# Side-chain changes in a minibinder against a Chloroflexota nuclease-like protein

The target is a Phage-Barnase-EndoU-ColicinE5/D-RelE like nuclease 3 domain-containing protein from Chloroflexota, or possibly one domain of it.

Target sequence: MEAKPRYYVNDLANLTEPHHVLLIGSICPEWVAGIADLTADNLELVLTQPRLQYIRSKADGRIRFLDLALQAVLDPDEVHRNRHPNNAIFYKRLGPRGYLKVVVWLQREKTDRQHSIGDFYPRDAVRVERARGAMLVWRKA

Starting binder sequence: MNVEDLVKAKSQGKDVKKYLKKLSKKEIKSFIKQLKELLKKLPQKEPDYYSMEDLIEDIIDYLRKLQ

Predicted structure:
Amino acid sequence: MEAKPRYYVNDLANLTEPHHVLLIGSICPEWVAGIADLTADNLELVLTQPRLQYIRSKADGRIRFLDLALQAVLDPDEVHRNRHPNNAIFYKRLGPRGYLKVVVWLQREKTDRQHSIGDFYPRDAVRVERARGAMLVWRKA
Amino acid sequence: MNVEDLVKAKSQGKDVKKYLKKLSKKEIKSFIKQLKELLKKLPQKEPDYYSMEDLIEDIIDYLRKLQ
């Protein structure tokens, strides 16, 4: 049997089958300009059902941050590069001690138009702040 | 224990600090070197890549504080 084509769902509750994707929104090109040059026809950011299932499987309970992760990629406090060149790391402040880290897989090829959440979990503020010198590409004013 | 066992224990939520505090300065240097090599070898396509990268870096940072 051939794989089903991708199917866009309109909310998280409907993200239930392996071929489903949830459209989160559009990546702002300015936020990732230091990592990749995105064009207007390549801005879609999704959450796939298999990635949701992977995140739910983690014993540390990172799934509890799902709603905040969806918000963070549309309103980050800062964005870093990663050692992997196709990744953008979005950070959203959780409080005085930490950030939510959201990994976004960037898709640069014309035939692959959807960027995707890869993972998310909390990160100590000291670690995020120390990484800025090497990794920071955008920070909210 | 070796560095792979250490990383696995930490990933399972086990407290490794008591073990690390017992290491000699020479052992700490050796573990840091081995952890850096493990970072270079991490398969970037692994589902766990980012949390493993962060976990290994956290262990290295703690070991540097013990020196």
């Amino acid at each position: 049997m051939e794989a089903k084509p991708r199917y866009y769902v309109n909310d998280l509750a409907n993200l239930t089958e392996p071929h489903h994707v949830l459209l989160i929104g559009s990546i702002c090109p300015e936020w990732v300009a230091g990592i990749a040059d995105l064009t207007a026809d390549n801005l879609e950011l999704v959450l796939t059902q298999p990635r949701l299932q992977y995140i739910r499987s983690k014993a540390d309970g990172r799934i509890r941050f799902l709603d905040l992760a969806l918000q963070a990629v549309l309103d980050p406090d800062e964005v870093h590069r990663n050692r992997h060149p196709n990744n953008a790391i979005f950070y959203k402040r959780l409080g005085p001690r930490g950030y939510l880290k959201v990994v976004v897989w960037l898709q640069r090829e014309k035939t692959d138009r959807q960027h995707s959440i890869g993972d998310f979990y909390p990160r100590d503020a000291v670690r995020v702040e120390r990484a800025r010198g090497a990794m920071l590409v955008w920070r909210k004013a | 224990m070796n560095v792979e066992d250490l990383v696995k224990a930490k990933s399972q939520g086990k407290d490794v600090k008591k073990y690390l505090k017992k290491l000699s300065k020479k052992e700490i240097k050796s573990f840091i070197k081995q952890l850096k090599e493990l970072l270079k070898k991490l398969p970037q396509k692994e589902p766990d890549y980012y949390s493993m990268e962060d976990l290994i870096e956290d262990i290295i940072d703690y070991l540097r504080k013990l020196q």

All structures and outcomes here are computed predictions, unconfirmed by experiment.

## 1. Arg64→Glu

Once Arg64→Glu is made, the binder is predicted to grip the target more tightly than the starting design does. Neither side chain at this helix 4 position makes a steady contact. Elsewhere, binder Gln44 moves from target His84 to Arg83, the binder's Lys45 gains a backbone hydrogen bond to that histidine, and binder Pro47 leaves target Tyr54 for Trp105. The extra negative charge may suit this arginine-rich site from a distance. This variant becomes the parent sequence.

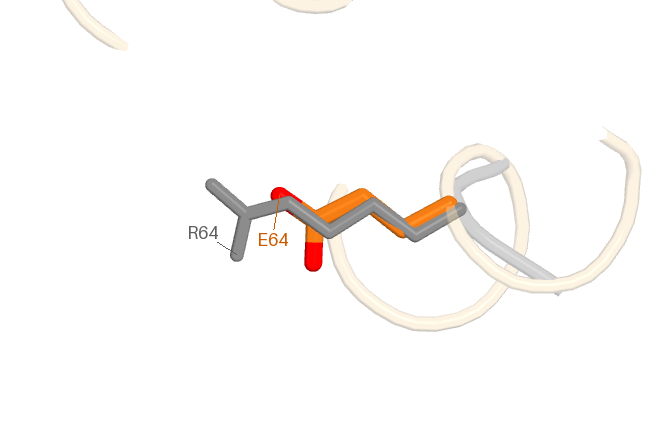
Arg64→Glu with the old binder laid onto the new pose, old side chain gray and new orange; target residues, otherwise blue, are too distant to draw. Only one of the repeated predictions is pictured each time, with dashes for its possible hydrogen bonds; the text goes by what most predictions agree on, which may be fewer bonds.

## 2. Gln12→Ala

In a word, the prediction for Gln12→Ala is neutral. The glutamine, in helix 1, only grazes target Ala59, and alanine makes no lasting contact, so there seems little to lose. The parent sequence stays as it is.

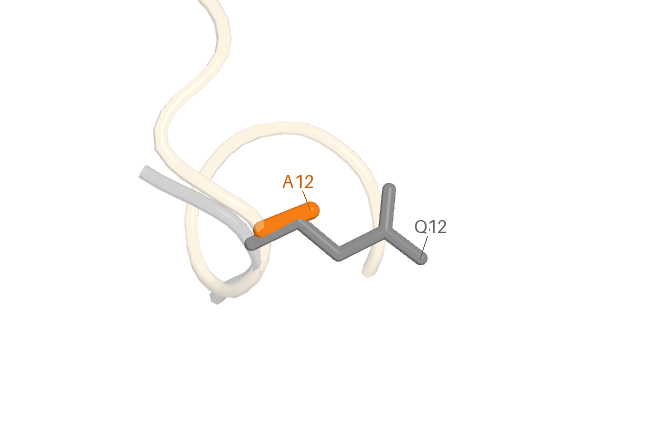
Gln12→Ala with the old binder laid onto the new pose and no target residue near enough to draw.

## 3. Asp48→Ala

In the presence of Asp48→Ala, modelled binding appears diminished. At the start of helix 4, the aspartate forms a salt bridge with target Arg51, whereas alanine finds no steady partner. Losing that charge pair is the likely cost, and Asp48 stays.

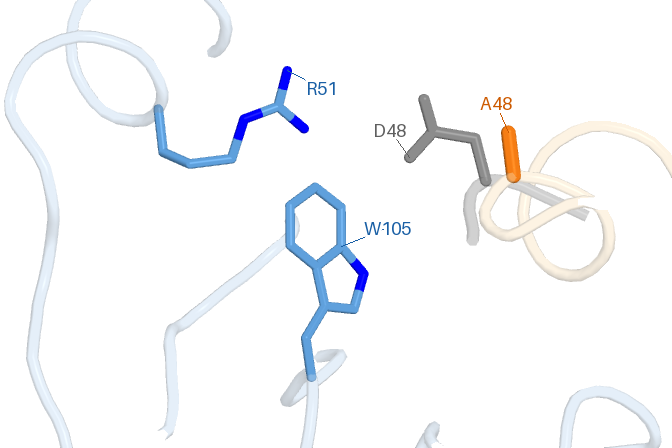
Asp48→Ala beside target Arg51 and Trp105.

## 4. Pro47→Met/Asp54→Asn

With Pro47→Met/Asp54→Asn, predicted binding weakens sharply. In the parent sequence, loop residue Pro47 rests against target Trp105 and makes a backbone hydrogen bond to target Asn87. Binder Asp54, in helix 4, forms salt bridges with target Lys101 and Arg123 and a hydrogen bond with Tyr121. The variant cannot be placed reliably, and I cannot divide the blame between the changes. The pair is dropped.

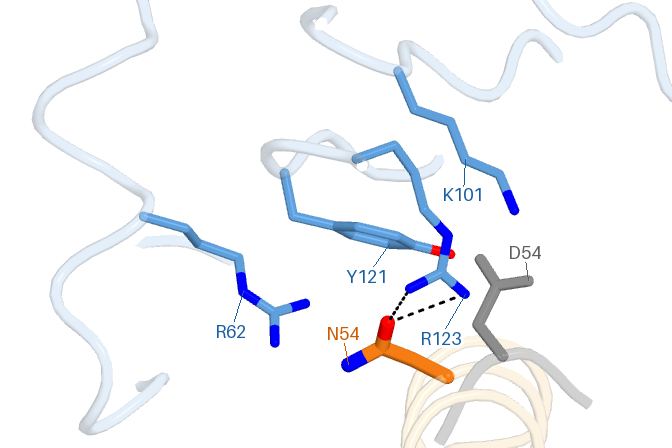
Asp54→Asn among target Arg62, Lys101, Tyr121 and Arg123.

## 5. Glu53→Ser/Asp58→Tyr

Once Glu53→Ser/Asp58→Tyr is made, the binder is expected to hold far more loosely than the parent sequence. Binder Glu53 only brushes target Arg83, while binder Asp58 pairs with target Arg123. Taking two acids off helix 4 plausibly spoils its match to this basic surface, though the new pose is too uncertain to confirm that. Both acids stay.

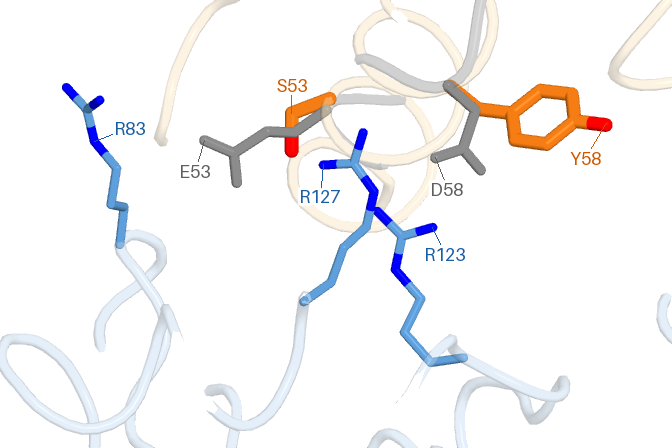
Glu53→Ser/Asp58→Tyr laid onto the earlier pose, with target Arg83, Arg123 and Arg127.

## 6. Asp48→Gln

If I had to sum up the prediction for Asp48→Gln in a word, it'd be worse. The salt bridge to target Arg51 disappears, and no stable contact replaces it. Glutamine can still form hydrogen bonds, so I infer that polarity alone is insufficient here. The aspartate is kept.

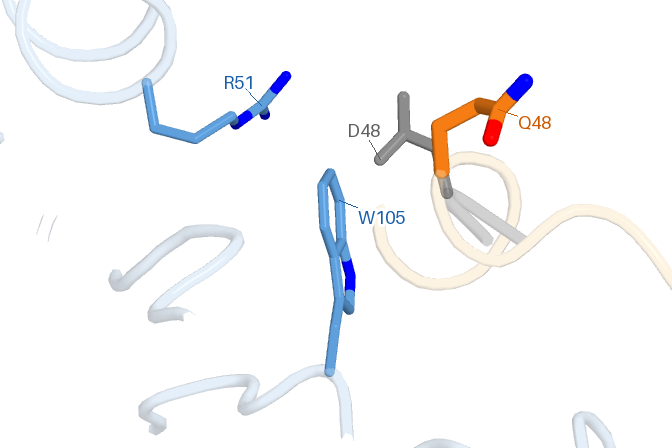
Asp48→Gln beside target Arg51 and Trp105.

## 7. Gly13→Glu/Asp54→Glu

In the presence of Gly13→Glu/Asp54→Glu, computed binding appears greatly diminished. Binder Gly13 lies in a loop that skims target Ala59 and Asp60, where a glutamate could meet crowding or repulsion. At position 54 the charge survives, but the longer side chain may fit poorly among target Lys101, Tyr121 and Arg123. Without a dependable pose, either explanation remains possible, and neither change is kept.

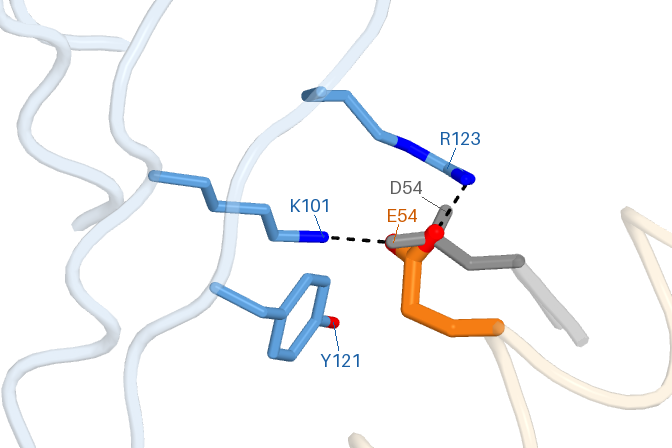
Asp54→Glu with target Lys101, Tyr121 and Arg123.

## 8. Glu57→Gln

With Glu57→Gln, predicted binding holds steady. This helix 4 glutamate forms salt bridges with target Arg123 and Arg127, and glutamine keeps neither. However, the binder shifts, bringing its Leu39 against target Arg83 and its Gln44 into a hydrogen bond with target His84. Those gains may offset the losses. The parent sequence retains Glu57.

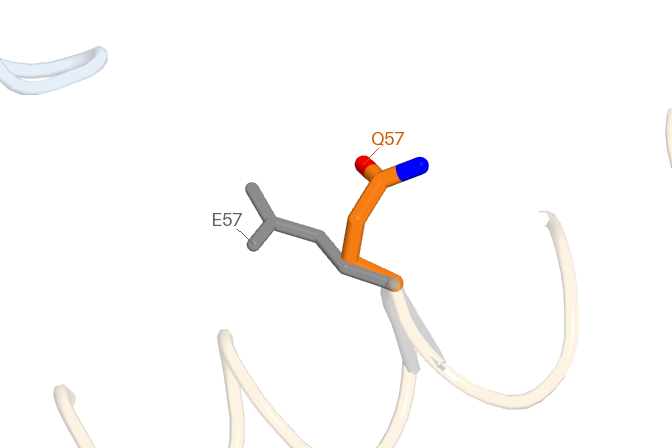
Glu57→Gln with the old binder overlaid on the new pose and no target residue within drawing range.

## 9. Pro47→Ile/Ser51→Thr

Once Pro47→Ile/Ser51→Thr is made, the modelled grip is looser than that of the parent sequence. Binder Pro47 normally lies against target Trp105, and binder Ser51, in helix 4, against target Tyr121. Both replacements branch close to the backbone and might sit awkwardly around the start of the helix, but there is no reliable pose to check. The pair is set aside.

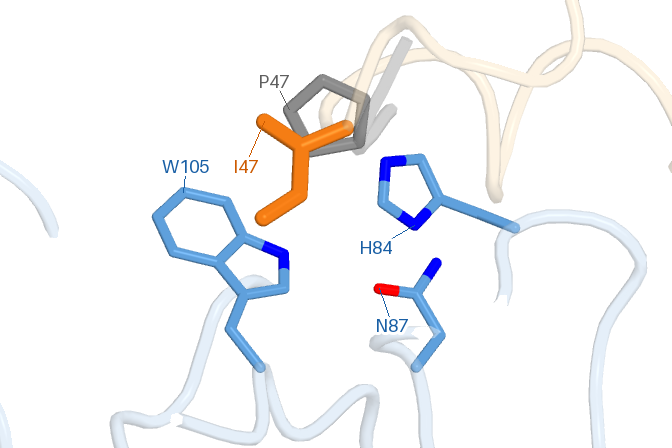
Pro47→Ile with target His84, Asn87 and Trp105.

## 10. Pro47→Lys

My one word for the predicted effect of Pro47→Lys is neutral. The proline's contacts with target Asn87 and Trp105 give way to a backbone hydrogen bond with target Tyr54. As the pose shifts, binder Asp48 trades target Arg51 for Lys58, so it still has a salt bridge. Proline therefore seems replaceable, though it remains in the parent sequence.

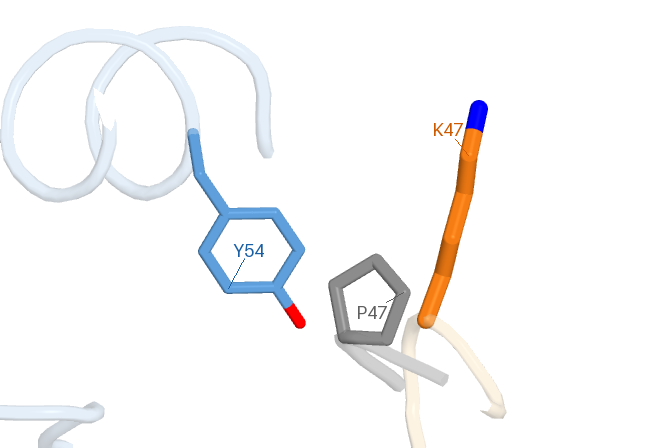
Pro47→Lys near target Tyr54, with the old binder laid onto the new pose.

## 11. Asp48→Val/Asp61→Gln

In the presence of Asp48→Val/Asp61→Gln, predicted binding appears reduced. These aspartates lie toward opposite ends of helix 4, pairing with target Arg51 and Arg127 respectively. The variant's placement is uncertain. The result fits the earlier losses at position 48 and tells us little about Asp61 alone, and both aspartates stay.

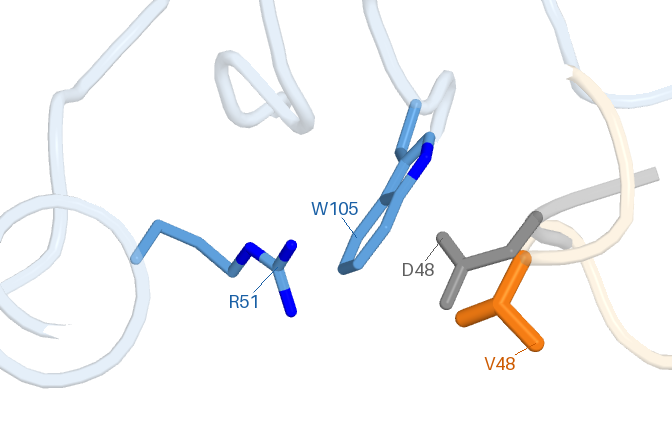
Asp48→Val beside target Arg51 and Trp105.

## 12. Gln44→Lys

With Gln44→Lys, computed binding weakens. The glutamine sits in a binder loop against target Arg83, so lysine would bring one positive charge toward another. Repulsion is a reasonable guess, although no trustworthy pose emerges. The change is discarded.

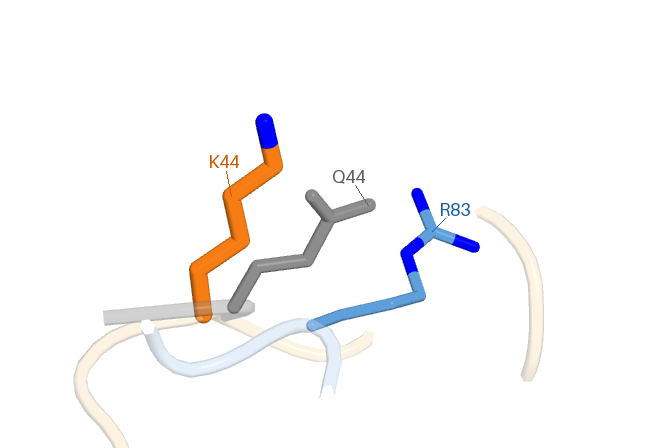
Gln44→Lys laid onto the earlier pose, with target Arg83.

## 13. Glu53→Met

Once Glu53→Met is made, the binder is expected to grip less tightly than the parent sequence. The glutamate's slight contact with target Arg83 hardly explains this, and the variant has no well-defined placement. Its charge may matter at longer range. Glu53 stays.

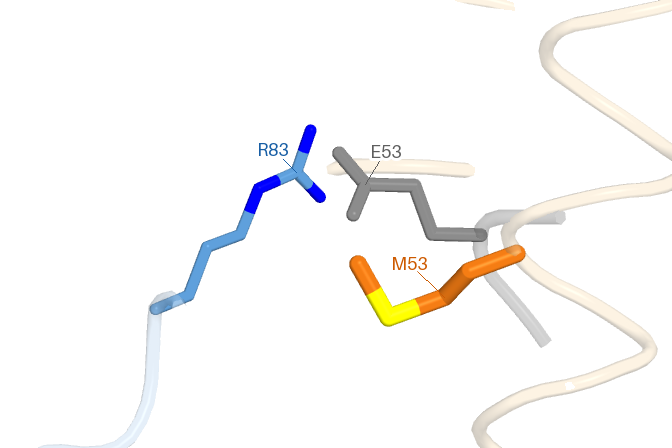
Glu53→Met beside target Arg83.

## 14. Asp48→Tyr/Asp58→Asn

Summing up the prediction for Asp48→Tyr/Asp58→Asn takes two words: much worse. The changes remove the acids that pair with target Arg51 and Arg123, and no convincing pose remains. Losing two negative charges from helix 4 is again a plausible cause, though their shares cannot be separated. The parent sequence stands.

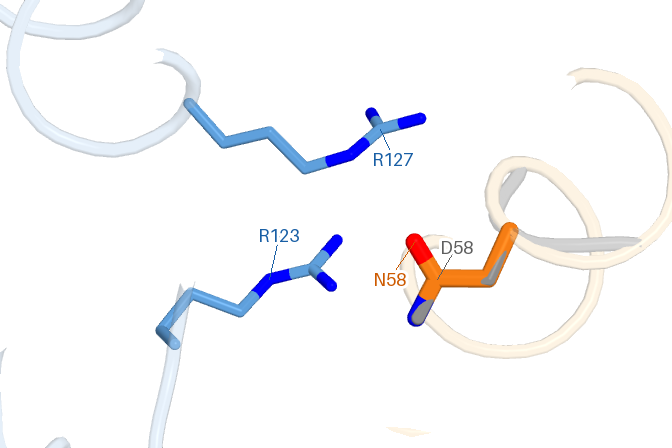
Asp58→Asn laid onto the earlier pose, with target Arg123 and Arg127.

## 15. Glu53→Asp/Asp54→Gln

In the presence of Glu53→Asp/Asp54→Gln, modelled binding appears severely diminished. One change shortens the acid near target Arg83, while the other lengthens and neutralizes the side chain facing target Lys101, Tyr121 and Arg123. Length may matter at position 54, but the pose is unreliable and neither change is isolated. Both are dropped.

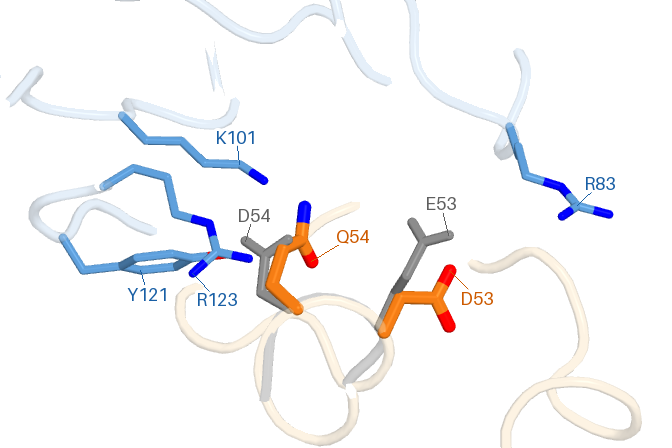
Glu53→Asp/Asp54→Gln laid onto the earlier pose, with target Arg83, Lys101, Tyr121 and Arg123.

## 16. Ser11→Gly/Asp54→Asn

With Ser11→Gly/Asp54→Asn, predicted binding improves. In helix 1, Ser11 has a backbone hydrogen bond to target Lys58, whereas glycine just grazes target Ala59. Binder Asn54 still leans on target Tyr121 but lacks the aspartate's salt bridges and hydrogen bond. The binder also resettles: its Asp48 leaves target Arg51 and hydrogen-bonds to target Tyr54, while its Pro47 gains a backbone hydrogen bond to that arginine.

The local changes are mostly losses, so I suspect the benefit lies in the new pose. The same asparagine fares very badly alongside Pro47→Met, which suggests that the accompanying change matters. Both changes enter the parent sequence, with neither credited alone.

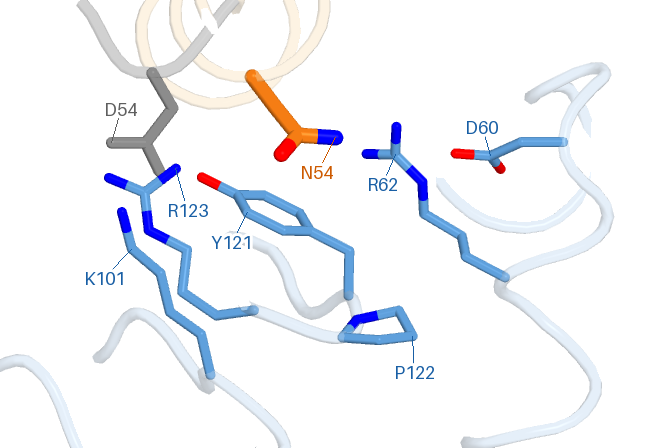
Asp54→Asn among target Asp60, Arg62, Lys101, Tyr121, Pro122 and Arg123.

## 17. Gln44→Ile

Once Gln44→Ile is made, the binder is predicted to hold more tightly than the new parent sequence. Glutamine rests on target Arg83 alone, whereas isoleucine lies against both Arg83 and His84. A nonpolar side chain probably suits the arginine's hydrocarbon stem and the histidine ring. This change is carried forward.

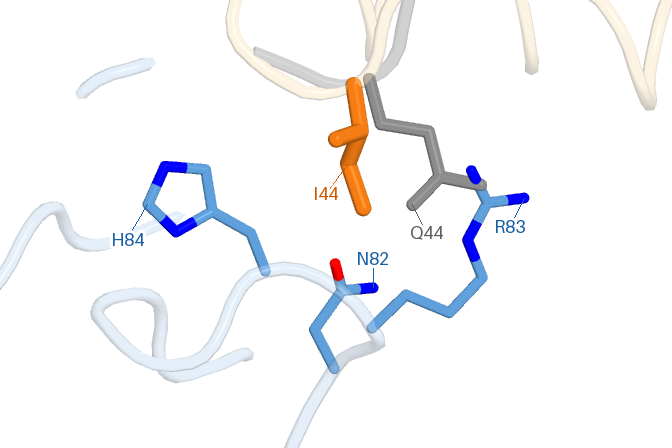
Gln44→Ile with target Asn82, Arg83 and His84.

## 18. Lys40→Pro/Leu42→Val

Put briefly, the prediction for Lys40→Pro/Leu42→Val is far worse. Binder Lys40, in helix 3, has no steady target contact, and Leu42 in the following loop only skims target Arg83, so lost contacts explain little. Proline may disrupt the helix and displace the loop, but the variant cannot be positioned with confidence. Neither change is kept.

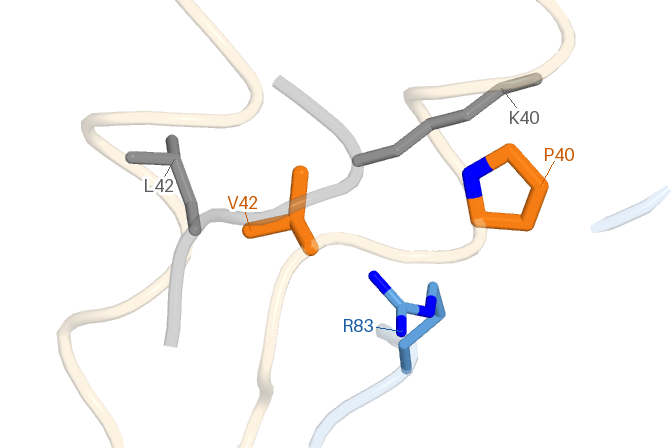
Lys40→Pro/Leu42→Val with target Arg83.

## What the target wants from a binder

The best design is variant 17, carrying Ser11→Gly/Gln44→Ile/Asp54→Asn/Arg64→Glu. Its predicted binding is far better than the starting design's, and its interface is confidently modelled.

Final binder sequence: MNVEDLVKAKGQGKDVKKYLKKLSKKEIKSFIKQLKELLKKLPIKEPDYYSMENLIEDIIDYLEKLQ

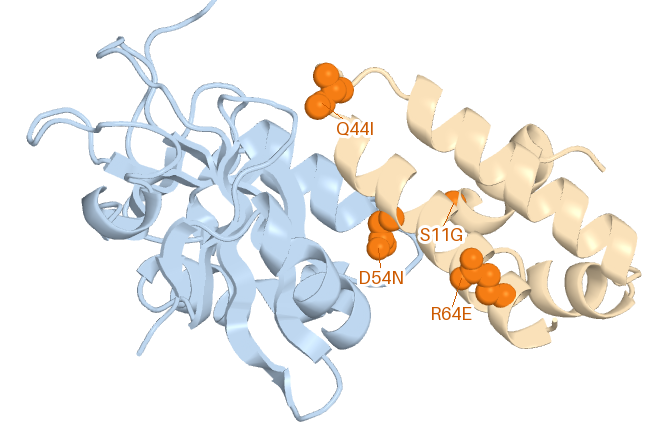
The final complex, with the target pale blue, the binder pale orange and side chains that differ from the start as orange spheres.

The predictions favor an acidic helix 4, which carries the interface together with the loop before it. Aspartate at binder position 48 has the clearest support, and in the final pose it engages target Tyr54 and Lys58. Binder Glu53 pairs with target Lys101, and binder Glu57 with target Arg123 and Arg127, although glutamine is tolerated at 57 in an earlier background. Binder Asp61 also reaches target Arg127, despite the like charge of target Asp124 nearby.

Binder Tyr50 nestles among target Asn82, Asn87, Ile89, Val103 and Tyr121, and binder Ser51 hydrogen-bonds to target Tyr54, Arg62 and Asp119. These contacts suggest a polar aromatic at 50 and a small hydroxyl side chain at 51, though neither position is varied alone. The predictions also favor nonpolar isoleucine at 44, glutamate over arginine at 64, and a short polar residue at 54, with asparagine doing well alongside Gly11.

They disfavor lysine at 44, removing the acid at 48 or 53, and stripping two acids from helix 4 at once. On the weaker evidence of paired changes, they also argue against losing Asp58, lengthening the side chain at 54, or putting proline at 40.